Mutating a nanobody against an Anaerolineae nucleotidyltransferase family protein

The surface covered by this nanobody belonged to a nucleotidyltransferase family protein from an Anaerolineae bacterium. It was built mostly of loops and helices, with a little strand, and mixed aromatic, aliphatic and charged side chains.

Target sequence, possibly one domain of the protein: MKTQTNVGLGIADIIGNKRDEVLALANKHGAYNVRVFGSVARNEAMPNSDVDFLVEWDFARISPWGGAGLDIELRELLGRSVDVVTIEDLHPLMRSSVLEEAITL

Starting nanobody: QVQLQESGGGLVQAGGSLRLSCAASGSISGIKYLTWYRQAPGKQREWVATMYRYGGLHYASSVEGRFTLSRDNAKNTVYLQMNSLKPEDTAVYYCNLRTTSGVYWGQGTQVTVSS

Predicted starting complex, target first:
């Protein structure tokens, strides 16, 4: 019998047992300090929500595609849209709230 | 859709300076960051510096303190000011633009630093 309460989706629901694969893909593309923020981090994600990743780049190791390959491979792995950003990609007004809610994988 | 044009390369003596430009044209939206790479003959392409949309700047350790990124938003142009140039800075310099829709490369500009 399915639960009647719809608490939003979180990391366990969306990433689940693929955590190590996410980290391996990030490392492959030169990303480290991989965190999740946004609705997934807050357990508020809908079935069609994007997954927001916060990373840091090792620029000496970023592929010739400038990190774009990581977005593509994570979308393929997780079966949903993702957004991969650094704190510096974010509008300055969003930065403190994102850092407060971000959860390390 | 987006075209990148590098300019400002040339021949310069060691200790000299050059300013490279990367001008963007076309349908530019969703800018994330612009990166300079360089490639010397027979070597792998090397990261030089990156400028984020909101102004974050990062430099390779080999150029930090000597190279400076800046931009002129009215001209859709990013500059790489290269001071205290060394022969090992000799390379073709490429700009690379990452947007939400794709990755774009310029054609490259040659920098040659004589001893």
């Amino acid at each position: 019998m399915k639960t009647q309460t719809n608490v939003g989706l979180g990391i366990a629901d969306i990433i689940g047992n693929k955590r190590d694969e996410v980290l391996a893909l990030a490392n492959k593309h030169g990303a480290y300090n991989v965190r999740v923020f946004g609705s997934v981090a807050r357990n508020e994600a809908m079935p069609n929500s994007d997954v927001d990743f916060l990373v840091e780049w090792d620029f000496a190791r970023i592929s010739p595609w400038g990190g774009a390959g990581l977005d593509i491979e994570l979308r393929e792995l997780l079966g949903r849209s993702v957004d991969v950003v650094t704190i510096e990609d974010l509008h300055p007004l969003m930065r403190s709230s994102v850092l407060e809610e971000a959860i390390t994988l | 859709q987006v075209q990148l044009q590098e300019s400002g390369g040339g021949l310069v003596q060691a200790g000299g300076s050059l300013r490279l430009s990367c001008a963007a044209s076309g349908s530019i939206s969703g800018i994330k960051y612009l990166t300079w790479y360089r490639q010397a003959p027979g070597k792998q392409r090397e990261w030089v510096a990156t400028m984020y949309r909101y102004g974050g700047l990062h430099y390779a350790s080999s150029v930090e303190g000597r190279f400076t990124l800046s931009r002129d938003n009215a001209k859709n142009t990013v500059y790489l000011q290269m001071n205290s140039l060394k022969p090992e800075d000799t390379a073709v310099y490429y700009c690379n633009l990452r947007t939400t829709s794709g990755v774009y490369w310029g054609q490259g500009t040659q920098v040659t630093v004589s001893s």

Every structure here, and every gain, loss or tie, was estimated by computation and not measured. Residues are numbered sequentially along each chain, without an antibody numbering scheme. Each round compared one mutation with the reference, the best design so far. The first reference was the starting nanobody, which could not be placed reliably on the target.

1. Tyrosine 52 to serine, in CDR2, versus the reference: the two were predicted to bind about equally. Neither had a dependable pose, so the tie said little about the ring's role. Tyr52 stayed.

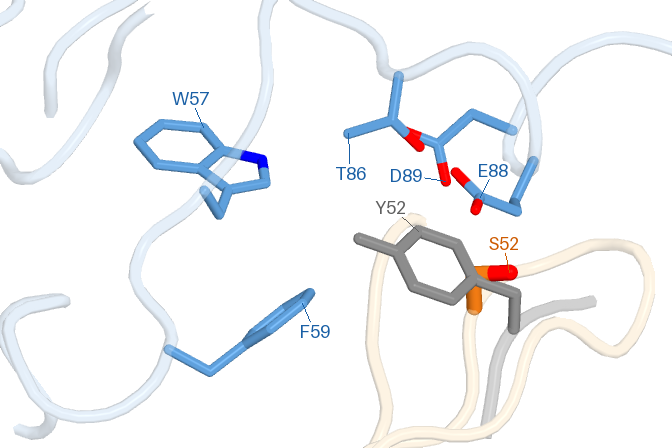
Tyrosine 52 to serine near target Phe59, Glu88 and Asp89, with the old side chain gray, the new one orange and target residues blue, as in all close-ups. These views use one predicted model apiece and draw its polar contacts as dashes; the text counts only contacts that most of the models share.

2. With tyrosine 54 changed to arginine, also in CDR2, the reference remained the better predicted binder. An aromatic ring had become a long, positive side chain, but both poses were too uncertain to explain the loss.

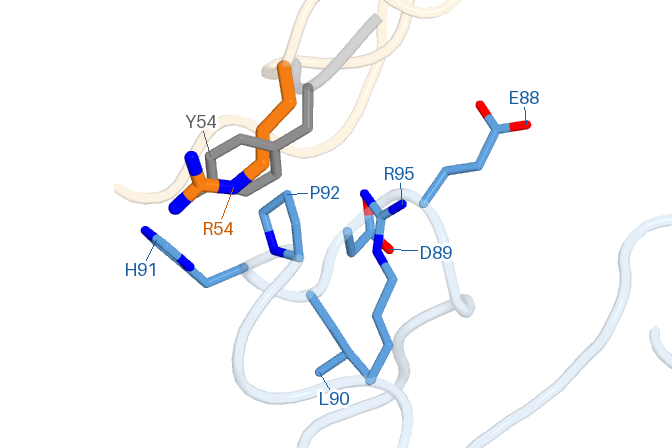
Tyrosine 54 to arginine, with target residues Glu88 to Pro92 and Arg95.

3. When tyrosine 54 was mutated to serine, predicted affinity fell. Serine kept a hydroxyl without the ring, hinting that the ring mattered, though no trustworthy contacts backed this up.

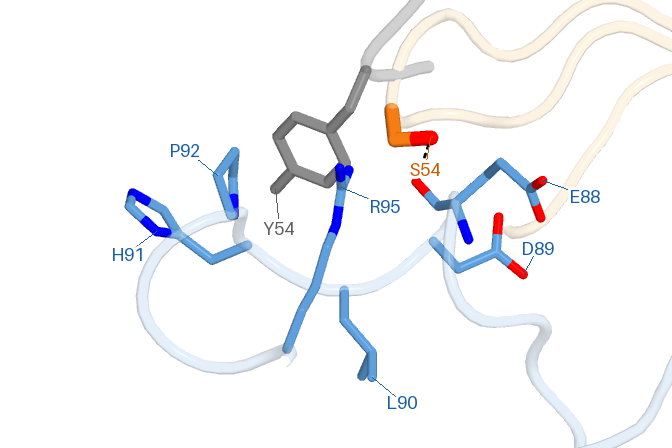
Tyrosine 54 to serine, with target residues Glu88 to Pro92 and Arg95.

4. The tyrosine 54 to aspartate variant was modelled as binding more weakly than the reference. Its placement remained unresolved, and a negative charge was apparently no remedy.

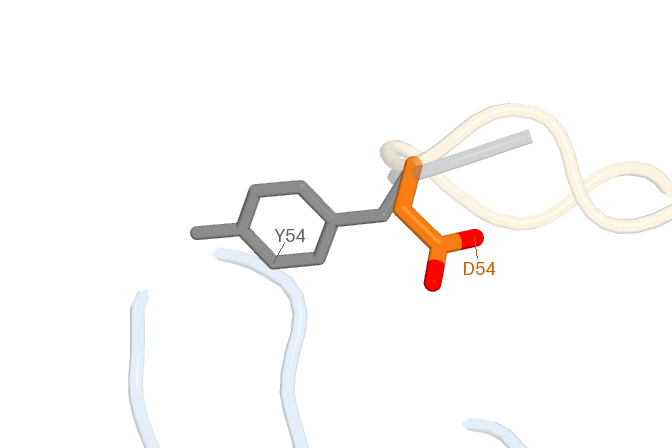
Tyrosine 54 to aspartate, the old binder overlaid on the new pose, with no target residue close enough to draw.

5. Changing tyrosine 54 to lysine left the reference ahead in predicted binding. Like arginine, lysine offered flexibility and positive charge in place of a flat surface, and it found no settled pose.

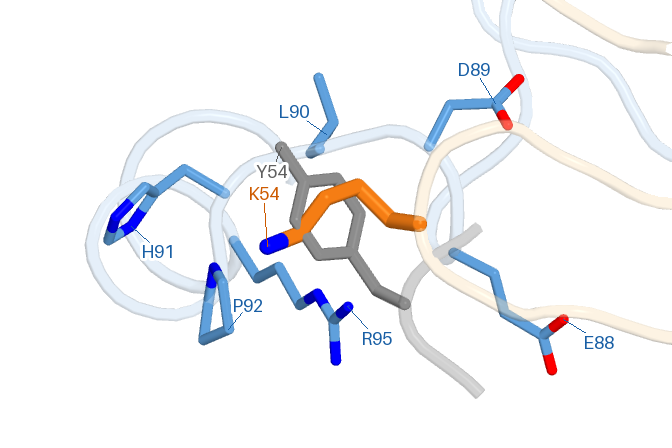
Tyrosine 54 to lysine, with target residues Glu88 to Pro92 and Arg95.

6. Putting proline in place of tyrosine 54 lowered predicted affinity, again without a reliable pose. Proline restricts the backbone, but what all these replacements shared was the loss of the aromatic ring, making that the simplest explanation. Tyr54 stayed.

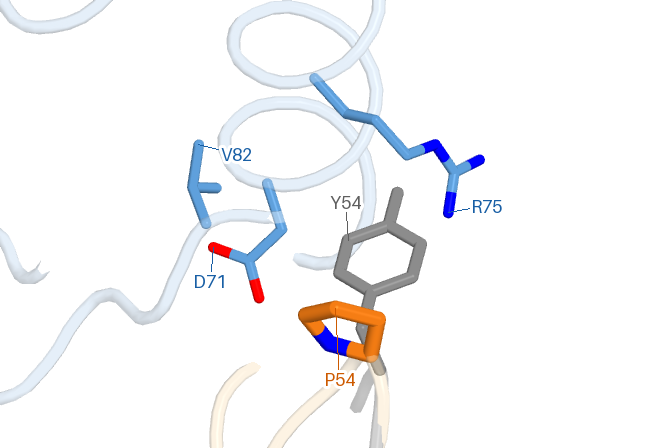
Tyrosine 54 to proline, the old binder overlaid on the new pose, with target Asp71, Arg75 and Val82.

7. Tyrosine 33 to arginine, in CDR1, versus the reference: the variant was predicted to bind more weakly. With neither design firmly placed, no contact could account for this, and the starting nanobody remained the reference.

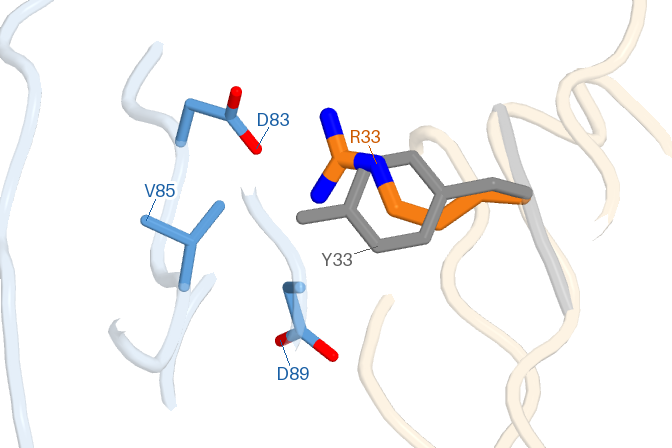
Tyrosine 33 to arginine, the old binder overlaid on the new pose, with target Asp83, Val85 and Asp89.

8. With glycine 56 changed to aspartate, in CDR2, the reference was far outperformed in predicted binding. A credible pose emerged, in which Asp56 lay against the target's Glu88 and formed a salt bridge with its Arg95, both helical residues. Glycine has no side chain to offer, so the new charge pair plausibly anchored the loop. This variant became the reference.

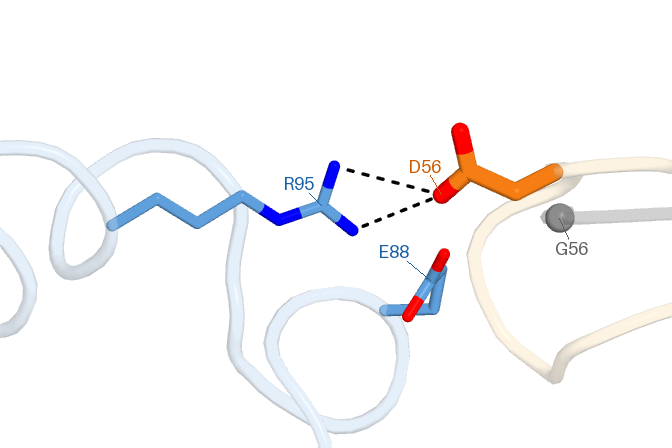
Glycine 56 to aspartate, with target Glu88 and Arg95.

9. When histidine 58 was mutated to tyrosine, in CDR2, predicted affinity fell steeply. His58 had hydrogen-bonded to the target's Glu88, whereas the variant lost its defined pose. Tyrosine can also donate a hydrogen bond, but its greater reach may have misplaced the donor.

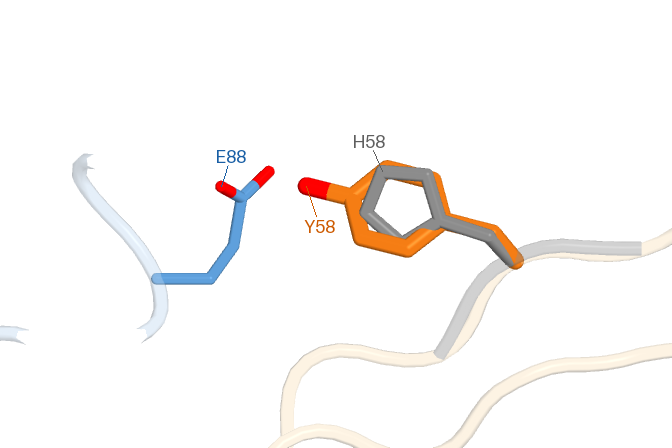
Histidine 58 to tyrosine, overlaid on the earlier pose, with target Glu88.

10. The threonine 35 to arginine variant, altered in CDR1, was modelled as binding far more weakly than the reference. Thr35 had only grazed the target's Phe59, yet with arginine no convincing pose survived. A long, charged side chain probably could not fit beside that hydrophobic ring.

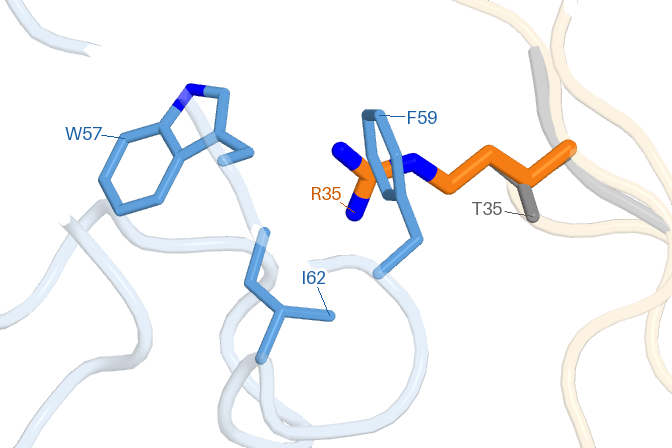
Threonine 35 to arginine, overlaid on the earlier pose, with target Trp57, Phe59 and Ile62.

11. Changing valine 103 to glycine, in CDR3, left the reference much the better predicted binder. Val103 had rested on the target's Trp65, while glycine made no lasting contact. The binder's Tyr33 and Arg98 also lost their hydrogen bonds to the backbone of target Gly66, suggesting that the valine helped hold this target loop in register.

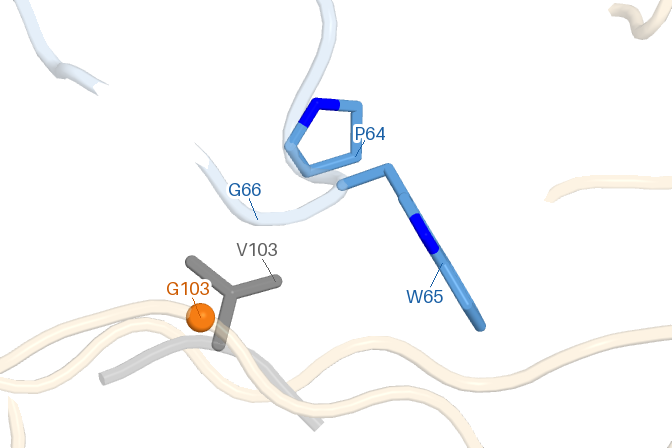
Valine 103 to glycine, with target Pro64, Trp65 and Gly66.

12. Putting aspartate in place of valine 103 lowered predicted affinity. Aspartate kept no steady hold on the target, the same hydrogen bonds to Gly66 vanished, and binder Arg98 left target Ala68. The binder's Tyr37 and Trp105 newly settled against target Pro64 and Trp65, respectively, perhaps making the loss milder than with glycine. Both results pointed to a need for nonpolar bulk, and Val103 stayed.

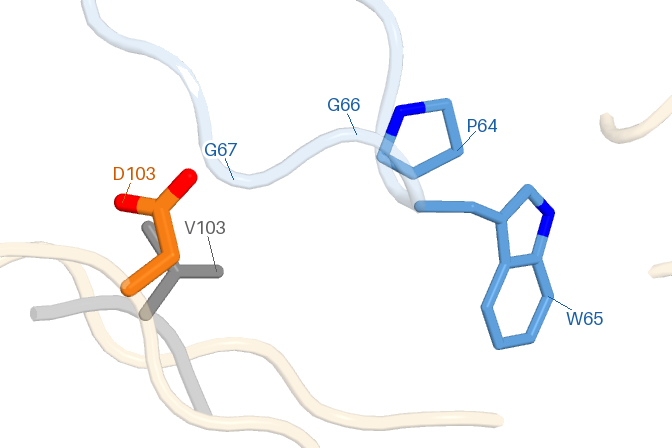
Valine 103 to aspartate, with target residues Pro64 to Gly67.

13. Tyrosine 54 to aspartate, now alongside Asp56, versus the reference: the variant was predicted to bind far more weakly. The reference showed Tyr54 lying across the target's Asp89, Leu90, His91 and Pro92, and the variant could no longer be placed. A short carboxylate presumably could not cover that stretch, consistent with the earlier losses on removing the ring.

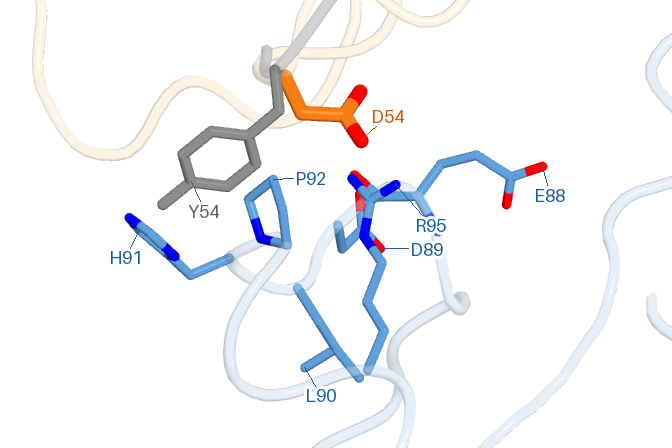
Tyrosine 54 to aspartate, overlaid on the earlier pose, with target residues Glu88 to Pro92 and Arg95.

14. With lysine 32 changed to arginine, in CDR1, the reference was outperformed in predicted binding. Both side chains formed a salt bridge with the target's Asp89, and both residues hydrogen-bonded to the backbone of its Val84, although only lysine also nestled against Asp89. These contacts did not explain the gain; arginine's broad guanidinium group may have served both partners with better geometry. The variant, carrying Arg32 and Asp56, became the reference.

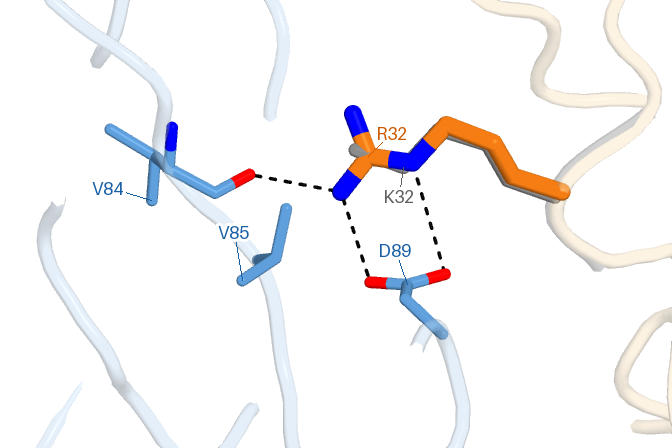
Lysine 32 to arginine, with target Val84, Val85 and Asp89.

15. When aspartate 56 was mutated to serine, predicted affinity fell. Serine still leaned on the target's Glu88 but lost the salt bridge to its Arg95. This supported the idea that the charge itself contributed, and Asp56 stayed.

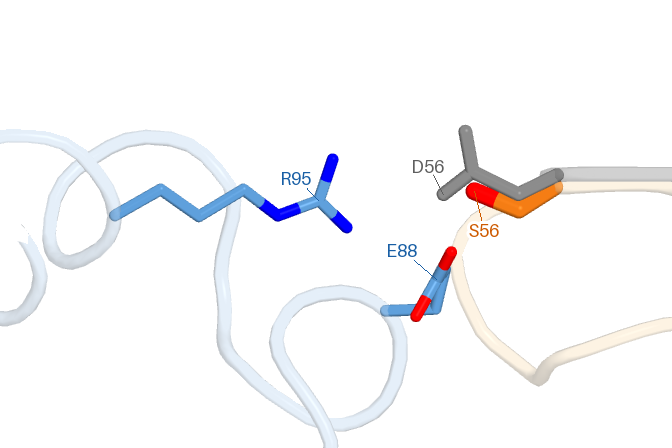
Aspartate 56 to serine, with target Glu88 and Arg95.

16. The histidine 58 to tyrosine variant, now containing Arg32, was modelled as binding far more weakly than the reference. Once more, a hydrogen bond to the target's Glu88 gave way to an uncertain pose. The gain in CDR1 had evidently not made His58 dispensable.

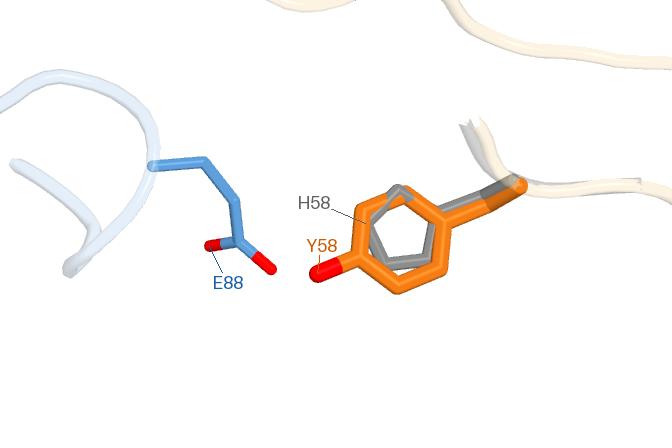
Histidine 58 to tyrosine in the Arg32 design, overlaid on the earlier pose, with target Glu88.

17. Changing tyrosine 33 to proline left the reference far ahead in predicted binding. Tyr33 had lain against the target's Phe59 and hydrogen-bonded to its Gly66 backbone, whereas proline only brushed its Asp89. Binder Arg32 lost its salt bridge, Tyr52 left target Phe59, and His58 traded its hydrogen bond to target Glu88 for simple packing. A new contact between binder Arg98 and target Trp57 did not compensate. Since arginine had also lost here, tyrosine's combination of ring and hydroxyl seemed to matter.

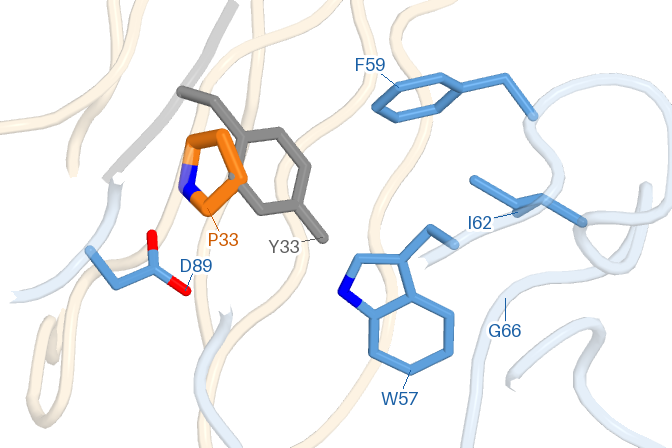
Tyrosine 33 to proline, with target Trp57, Phe59, Ile62, Gly66 and Asp89.

The best design overall came from round 14 and carried glycine 56 to aspartate and lysine 32 to arginine. It was predicted to bind far better than the start, with moderate confidence in the modelled interface.

Final nanobody: QVQLQESGGGLVQAGGSLRLSCAASGSISGIRYLTWYRQAPGKQREWVATMYRYGDLHYASSVEGRFTLSRDNAKNTVYLQMNSLKPEDTAVYYCNLRTTSGVYWGQGTQVTVSS

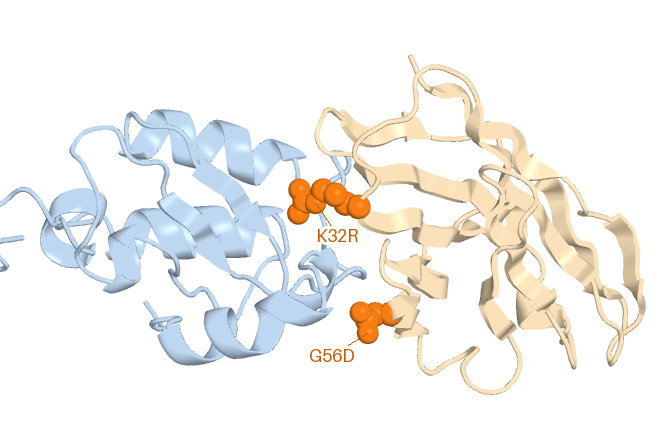
The final complex, with the target pale blue, the binder pale orange and the mutated side chains as orange spheres.

Against this target, the predictions favored well-placed polar partners: aspartate at binder position 56 for target Arg95, arginine at 32 for target Asp89 and the Val84 backbone, and histidine at 58 for target Glu88. Binder Arg98, never mutated, paired with target Asp71 and also contacted Gly66 and Ala68.

They also favored aromatic and nonpolar cover: tyrosine at binder position 54 over target Asp89 to Pro92, tyrosine at 33 for target Phe59 and Gly66, and valine at 103 against target Trp65. The binder's Trp47, Thr50 and Tyr52 gathered around target Phe59 too, though their importance was not established.

The changes to avoid, by these predictions, were removing the rings at binder positions 33 or 54, giving up the charge at 56, placing glycine or aspartate at 103, and introducing arginine at 35 or tyrosine at 58.